The target is prophage pi2 protein 38, from Lactobacillales.

Target sequence: MNISELRETLGTLDIPVRYRAFNVGEVPGLPYLLYYTTDNQGTLKADNHNYAKVYNLTLELYSEEKDLELEEKLEALLDMNNIEYDTFESYLDTESMYEVAYDITI

Starting nanobody, numbered sequentially along the chain: QVQLQESGGGLVQAGGSLRVSCAASGRTIDRLNMAWFRQAPGKEREFLAAMNRFGETYYGDSVRGRFTISRDYAKNSVDLQLDGLRPEDTAVYYCAAARHGIGLDRPDLLGYWGQGTQVTVSS

Here is the predicted structure of the unmutated complex.
């Protein structure tokens, strides 16, 4: 799956979704999701003749309270598309919200 | 744990320039969304400029074209170049930051603040 297909899939969560950031004048409500490519993305080379693009991405889910239902919905979308993920959770105490980051490769 | 320290303020004549700097500790600036505000006596804080953690920049209308925001990774700082200064630019200049990236022009949405640096522009 490519980045455009990922964006479309994430759109089904029915929450604001943006690449990297919202514009400074846009203030979405919580929850919202960001996605962005991480590090130098390369084409995975398989033999001399076939290769595929590989994208390493981070998804960042922000919510006011811990939202297990929304997390399960996102994880189900990733599972249905055969996307493995690692999760990292932080509480942003100065902003009073949860951040759950998903590191994925597509 | 993030702390912000402003520096570079001072007295300058109208038409002059200053560079104010906001050094961050406790987190690298590529993991912080940072903004500059100013506050004159008796006024609300005014948004000047922001740089999100991806390096994208935003400017308030009153300073577009005169102020330039940039990053210095070696100092772990976000700097604001103040050009074409006028007496009306006299204020305390504040740096702010958040780990989330929404509403960088809204002081009520930013959790980390510096102590401010005074900029005074004489006629």
């Amino acid at each position: 799956m490519n980045i455009s297909e990922l964006r479309e899939t994430l759109g089904t969560l029915d929450i604001p979704v943006r690449y990297r950031a919202f514009n400074v004048g846009e203030v979405p409500g919580l929850p919202y999701l960001l996605y962005y490519t991480t590090d130098n993305q390369g084409t995975l080379k398989a033999d001399n003749h076939n290769y595929a693009k590989v994208y390493n991405l981070t998804l960042e889910l922000y919510s006011e309270e811990k939202d297990l239902e929304l997390e399960e919905k996102l994880e189900a979308l990733l599972d249905m598309n055969n996307i493995e993920y690692d999760t990292f959770e932080s509480y942003l105490d100065t902003e009073s919200m949860y951040e759950v980051a998903y590191d994925i490769t597509i | 744990q993030v702390q912000l320290q402003e520096s570079g303020g001072g007295l300058v004549q109208a038409g002059g320039s200053l560079r104010v700097s906001c050094a961050a500790s406790g987190r690298t600036i590529d993991r912080l969304n940072m903004a500059w505000f100013r506050q004159a006596p008796g006024k609300e804080r005014e948004f000047l400029a922001a740089m999100n953690r991806f390096g994208e920049t935003y400017y308030g209308d009153s300073v577009r074209g005169r102020f330039t925001i940039s990053r210095d990774y070696a100092k772990n700082s976000v700097d604001l170049q103040l050009d074409g200064l006028r007496p009306e630019d006299t204020a305390v200049y504040y740096c702010a930051a958040a780990r989330h990236g929404i509403g960088l022009d809204r002081p009520d949405l930013l959790g980390y603040w510096g102590q401010g640096t005074q900029v005074t522009v004489s006629s």

Every structure and effect described here comes from computational prediction of the binding interface, not from measurement.

The first variant combines Glu56→Gly in CDR2 with Arg99→His in CDR3, and its predicted binding is weaker. In the starting nanobody, Glu56 forms a salt bridge with target Arg20, while Arg99 lies against target Leu92, hydrogen-bonds to Glu95 through the backbone and pairs with the target's Glu99. The variant has no reliable pose. Removing two charge pairs at once may be the cause, and the starting design remains the parent.

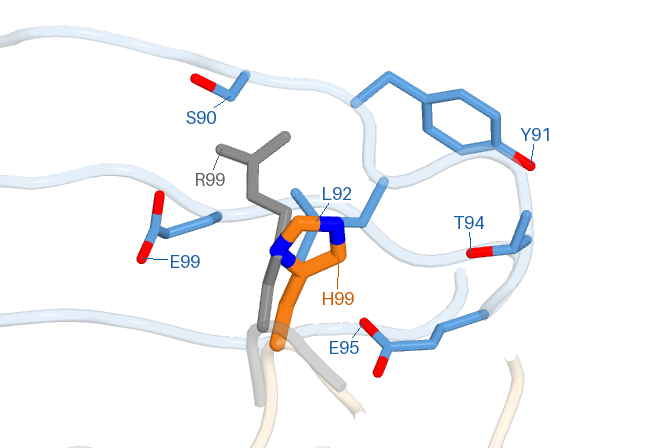
Arg99→His near target Leu92, Glu95 and Glu99, with the old side chain gray, the new one orange and target residues blue. These views use one predicted model apiece and draw its polar contacts as dashes; the text counts only contacts that most of the models share.

Pairing Arg99→His with Ile102→Met, both in CDR3, is predicted to strengthen binding. His99 gives up the salt bridge but keeps Leu92 and adds packing and another hydrogen bond with target Glu95. Ile102 touched target Pro28 and Tyr32; the longer, flexible methionine also reaches Val27 and Leu30. Binder His100, Gly101 and Gly103 gain backbone hydrogen bonds to target Glu95, Tyr32 and Glu26 respectively, while binder Glu56 loses its bridge. A better-seated CDR3 seems to outweigh the lost charge pairs, though neither mutation can take sole credit. This variant becomes the parent.

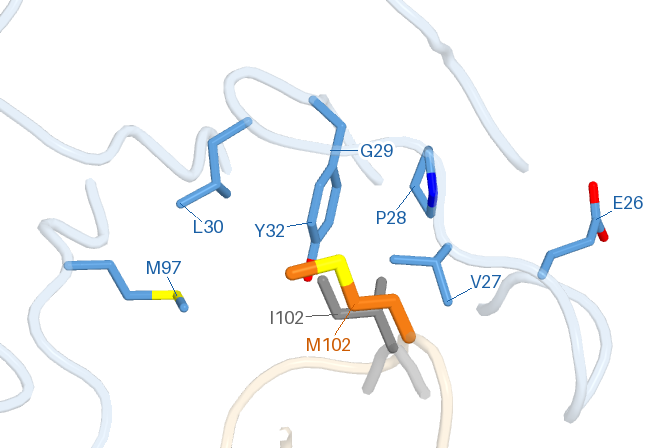
Ile102→Met beside target Val27, Pro28, Leu30 and Tyr32.

With Tyr58→Gly in CDR2 and Gly111→Ala in CDR3, predicted affinity is higher. Gly111 only grazed target Thr94, and alanine's methyl group now rests on both Thr94 and Glu95 in a target helix. Removing the Tyr58 ring gives up most of that position's contact with target Val24, but binder Ala50 now meets the valine. Binder Phe54 gains target Ala21, Met102 trades target Val27 for Gly29, and Asp105 eases off Val24. The gain may come from the added methyl, the repacking or both, and both mutations are carried forward.

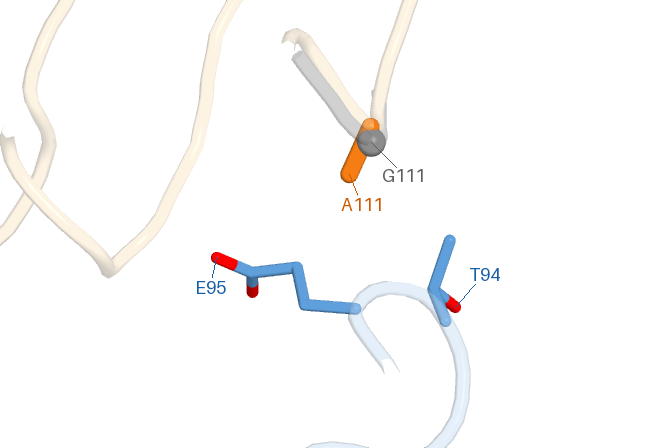
Gly111→Ala next to target Thr94 and Glu95.

Tyr112→Gly, in CDR3, is predicted to weaken binding greatly. The tyrosine lies against target Thr94, and without it the model finds no dependable binding mode. The ring probably covers this part of the helix and may also brace the base of CDR3, neither of which glycine can do. The parent is kept.

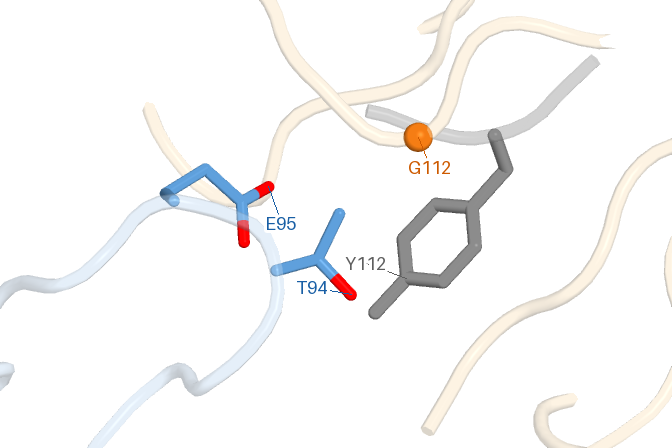
Tyr112→Gly beside target Thr94 and Glu95.

Glu56→Asp in CDR2 together with Ala98→Pro in CDR3 gives much weaker predicted binding. In the parent, Glu56 only brushes target Arg20 and Ala21, and Ala98 scarcely reaches target Glu95, so these contacts do not explain why the pose becomes uncertain. Proline might distort the backbone entering CDR3, but the two effects cannot be separated. Neither mutation is retained.

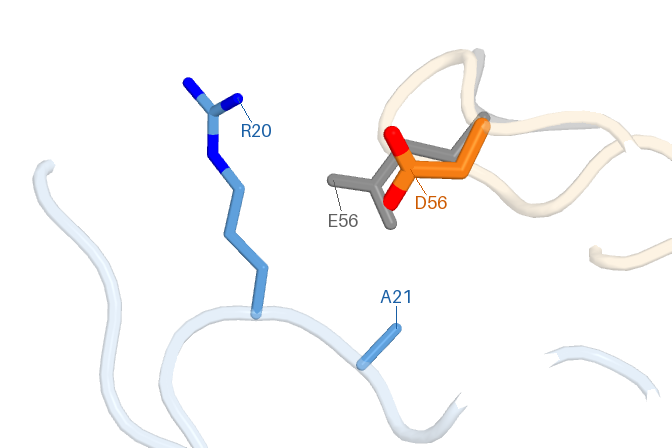
Glu56→Asp near target Arg20 and Ala21, with the variant laid onto the parent's pose.

After Ile29→Pro in CDR1, predicted binding is stronger. Neither residue makes lasting contact with the target, but the neighbors change: binder Arg27 gains a hydrogen bond to the backbone of target Tyr91, and binder Arg31 forms salt bridges with target Glu60 and Glu99. Proline restricts the backbone, so it plausibly holds CDR1 in a shape that suits the target's strands. This variant is the new parent.

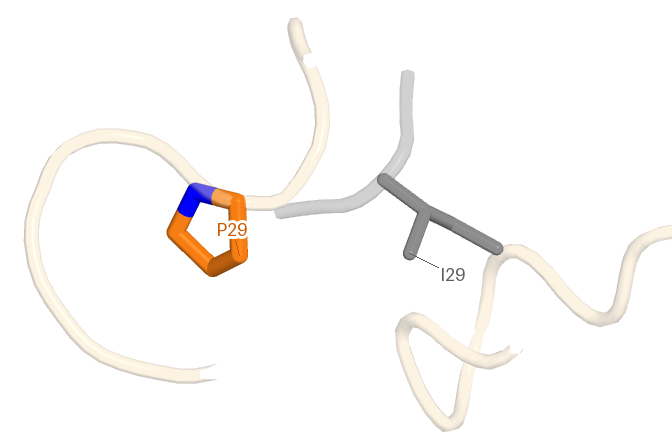
Ile29→Pro, with the earlier binder laid onto the new pose and no target residue close enough to be drawn.

Combining Glu56→Pro in CDR2 with His99→Lys in CDR3 lowers predicted affinity sharply. Glu56 has only a glancing contact with target Ala21, whereas His99 packs against target Leu92 and Glu95 and hydrogen-bonds to the latter. The variant cannot be placed with confidence. Lysine's charge might seem to suit the nearby glutamates, but it lacks histidine's flat ring, and proline could independently strain CDR2. The parent stands.

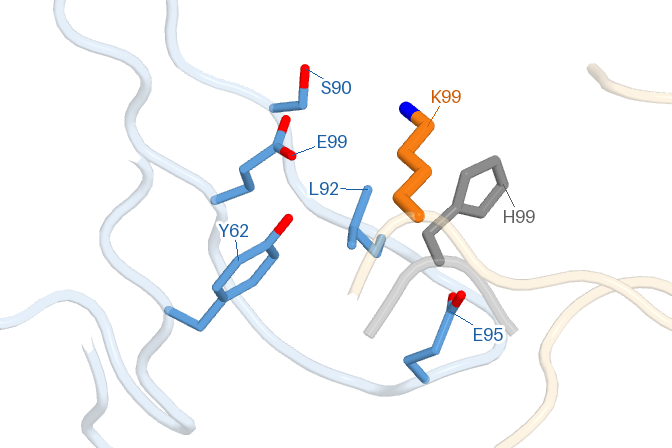
His99→Lys among target Tyr62, Leu92, Glu95 and Glu99.

For Ala50→Ile in CDR2 with Ala111→Arg in CDR3, predicted binding is far weaker. Both alanines sit directly against the target, Ala50 on Val24 and Ala111 on Thr94 and Glu95. No convincing pose emerges with the larger residues, which suggests that at least one site has little spare room. Both alanines stay.

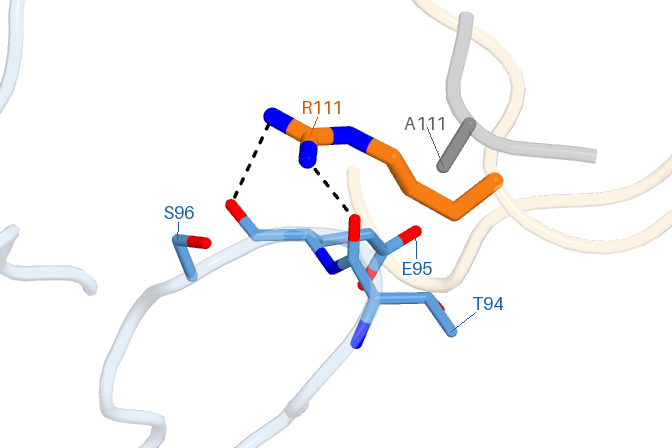
Ala111→Arg beside target Thr94, Glu95 and Ser96.

Two CDR3 mutations, Asp105→Ser and Tyr112→His, are together predicted to weaken binding. Asp105 only skims target Val24 and Gly25, while serine packs against Val24 and hydrogen-bonds to its backbone. His112 adds a hydrogen bond to target Thr94 but loses the tyrosine's contact with Glu95. Binder Asn52 gains target Ala21, and Glu56 regains its bridge to target Arg20. However, binder Ala50 leaves Val24, Ala111 leaves Glu95, and Arg53 loses its hydrogen bond to target Tyr36. The new contacts apparently do not repay these losses, and the parent is unchanged.

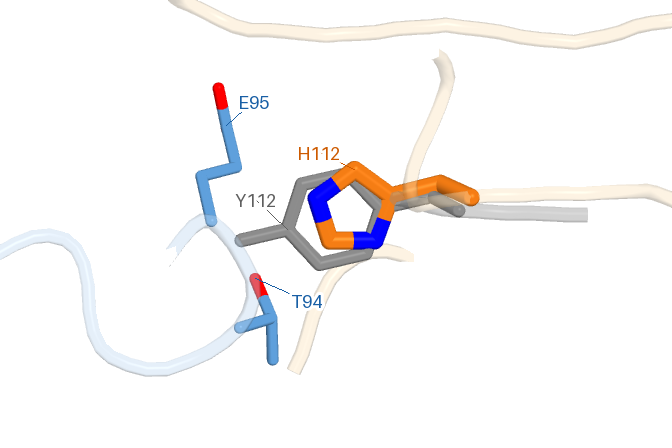
Tyr112→His next to target Thr94 and Glu95.

Reverting two positions, Pro29→Ile in CDR1 and His99→Arg in CDR3, makes predicted affinity much lower. The variant loses the histidine that fits against target Leu92 and Glu95, along with the proline that appears to organize CDR1, and its pose is unreliable. Undoing Pro29 alone would return to a less favored design, so arginine's share of the loss is unclear. The reversions are dropped.

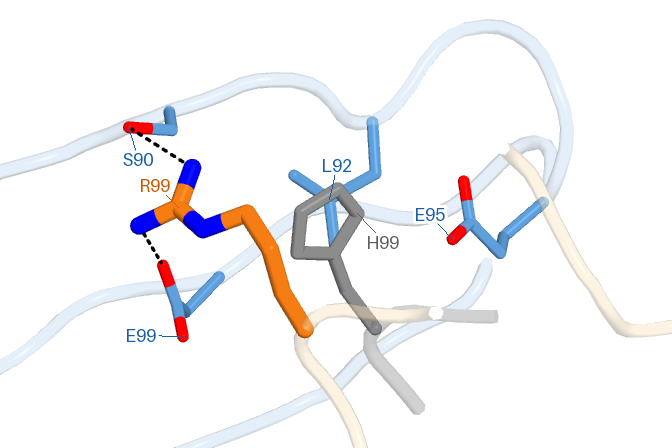
His99→Arg near target Ser90, Leu92, Glu95 and Glu99.

Arg31→Lys in CDR1 plus Phe54→Leu in CDR2 is predicted to weaken binding substantially. In the parent, Arg31 bridges target Glu60 and Glu99, and Phe54 spreads across target Arg20, Ala21 and Tyr36. The variant yields no trustworthy pose. Lysine keeps the charge and leucine the hydrophobicity, but the forked guanidinium and the broad aromatic face are gone, and either could matter. The parent is retained.

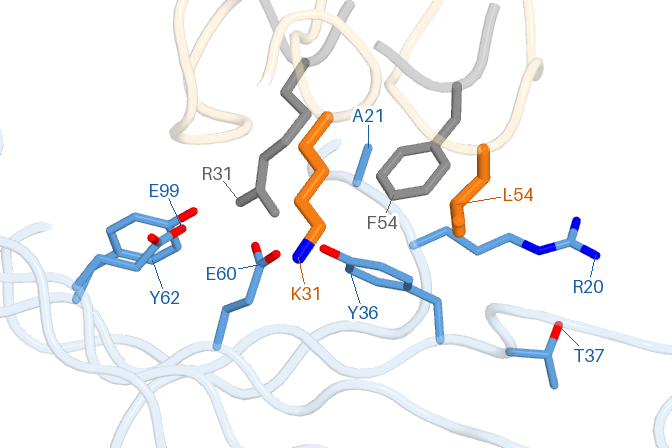
Phe54→Leu and Arg31→Lys with target Arg20, Ala21, Tyr36, Glu60 and Glu99.

With Asp105→Tyr alone in CDR3, predicted affinity falls steeply. Tyrosine turns the aspartate's faint contact with target Gly25 into real packing, but binder Ala50 loses target Val24. The bulky ring may disturb how this target loop sits against the nanobody, although the contacts only partly account for so large a drop. Asp105 stays.

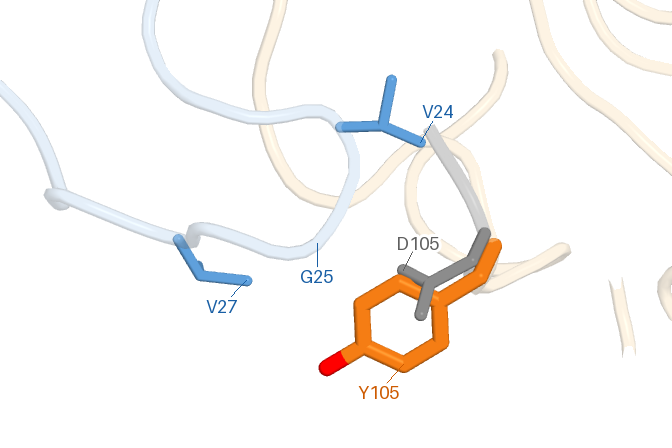
Asp105→Tyr beside target Val24, Gly25 and Val27.

Arg31→Lys by itself leaves predicted binding essentially unchanged. The arginine's salt bridges to target Glu60 and Glu99 disappear, and lysine makes no stable contact in their place. Those bridges therefore seem to contribute little, and they are unlikely to explain the benefit of Pro29 by themselves. The result also points to Phe54→Leu as the likelier cause of the loss in the earlier pair. The parent keeps Arg31.

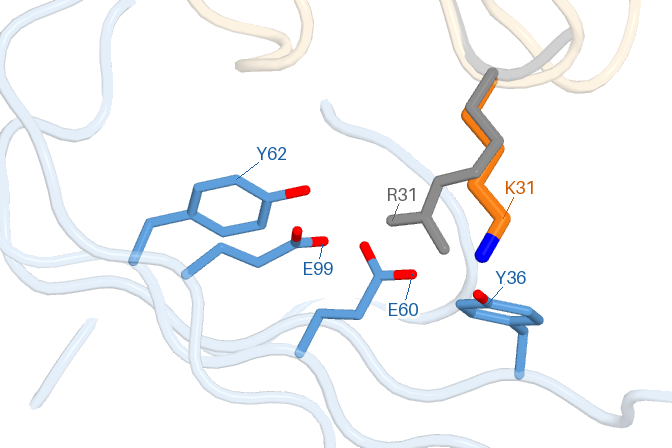
Arg31→Lys near target Tyr36, Glu60, Tyr62 and Glu99.

Gly103→Arg, in CDR3, gives far weaker predicted binding. The glycine forms a backbone-to-backbone hydrogen bond with target Glu26, and with arginine the pose is no longer well defined. A positive charge beside a glutamate looks attractive, but this close approach probably depends on glycine's small size or backbone freedom. The mutation is not adopted.

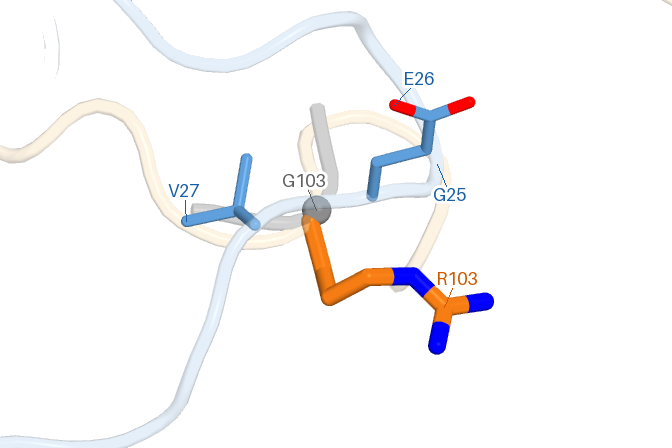
Gly103→Arg against target Gly25, Glu26 and Val27.

When Arg31→His in CDR1 accompanies Gly103→Asn in CDR3, predicted affinity is much lower. The mutations replace the binder's partner for target Glu60 and Glu99 and its backbone partner for target Glu26, leaving no credible pose. Since position 31 tolerated lysine and position 103 did not tolerate arginine, losing the glycine is the likelier problem, though histidine may contribute. The parent carries on.

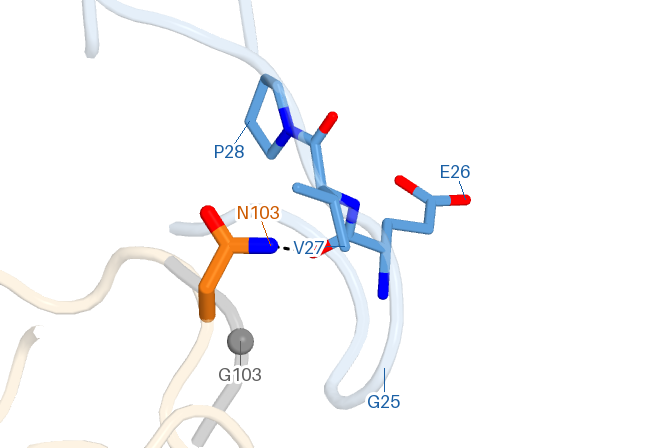
Gly103→Asn beside target Gly25, Glu26, Val27 and Pro28.

Asp105→Leu in CDR3 is predicted to weaken binding. Where aspartate makes only light contact, leucine packs against target Val24 and Gly25 and gains a backbone hydrogen bond to Val24. Yet binder Ala50 again loses Val24, as it did in the serine and tyrosine variants. Tighter contact at position 105 may draw the target loop away from a better seat on Ala50, and the aspartate is kept.

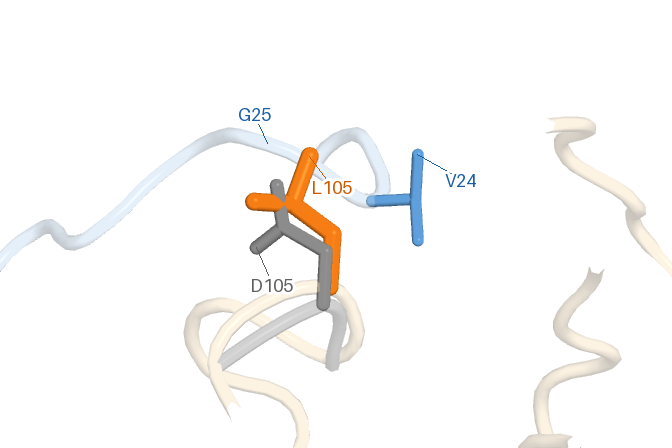
Asp105→Leu next to target Val24 and Gly25.

With Gly101→Ser in CDR3, predicted affinity stays about the same. Serine preserves the backbone hydrogen bond to target Tyr32, packs against Ala21 and Tyr32, and hydrogen-bonds to the backbone of target Phe22. Binder Asn52 also gains Ala21. There appears to be room for a small side chain, but the contacts do not show why it brings no benefit. The parent keeps its glycine.

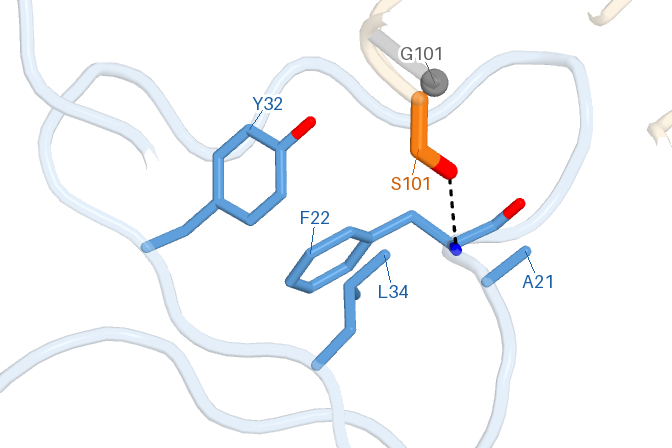
Gly101→Ser among target Ala21, Phe22, Tyr32 and Leu34.

Gly103→Arg with Ala111→Val, both in CDR3, is predicted to weaken binding severely. The parent's Gly103 bonds to the backbone of target Glu26 and its Ala111 rests on target Thr94 and Glu95, while the variant has no dependable pose. Arg103 alone already causes a large predicted loss, so this says little about valine at 111. Neither mutation is kept.

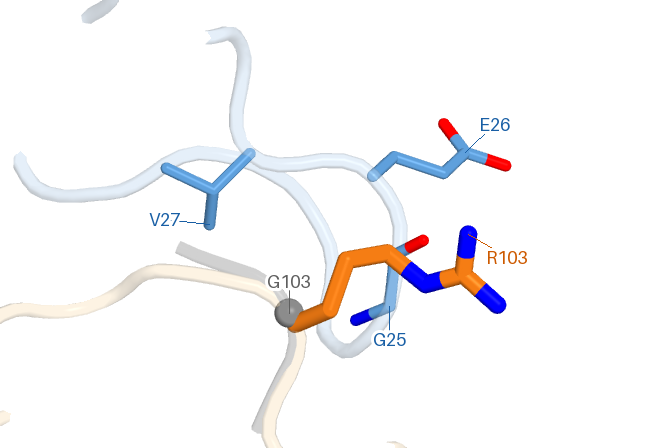
Gly103→Arg near target Gly25, Glu26 and Val27.

The best design overall carries Ile29→Pro, Tyr58→Gly, Arg99→His, Ile102→Met and Gly111→Ala. Its interface is confidently modelled, and its predicted binding is far stronger than that of the starting nanobody.

Final sequence: QVQLQESGGGLVQAGGSLRVSCAASGRTPDRLNMAWFRQAPGKEREFLAAMNRFGETGYGDSVRGRFTISRDYAKNSVDLQLDGLRPEDTAVYYCAAAHHGMGLDRPDLLAYWGQGTQVTVSS

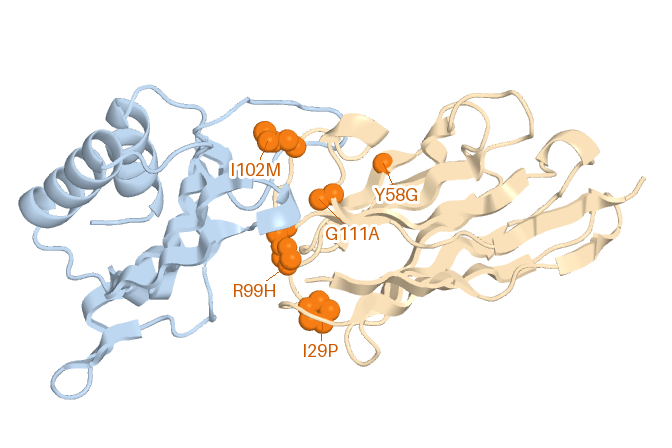
The final complex, with the target pale blue, the binder pale orange and side chains that differ from the start shown as orange spheres.

The predictions favor a CDR3 that holds two parts of this target at once. At target Leu92, Thr94 and Glu95, they favor histidine at binder position 99, backed by His100, with a small alanine at 111 and a tyrosine ring at 112. Along the target loop from Glu26 to Leu30 and at Tyr32, they favor a flexible hydrophobic methionine at 102, glycine at 103 for the backbone hydrogen bond, and glycine or serine at 101. The preferences for His99, Met102 and Ala111 rest on paired mutations.

Outside CDR3, the favored design sets aromatic Phe54 on target Arg20, Ala21 and Tyr36, and Arg53 on target Tyr36 and Glu60. It cradles target Val24 with Phe47 and a small Ala50, and uses Pro29, apparently to shape CDR1.

The predictions argue against replacing Gly103, stripping the ring from Tyr112, or exchanging Asp105 for a residue that costs Ala50 its contact with Val24. Less certainly, they disfavor shrinking Phe54 or adding bulk at 50 and 111 together. Although the site is rich in glutamates, extra positive charge brings no predicted gain in these variants, and close fit and backbone hydrogen bonds appear to matter more than salt bridges.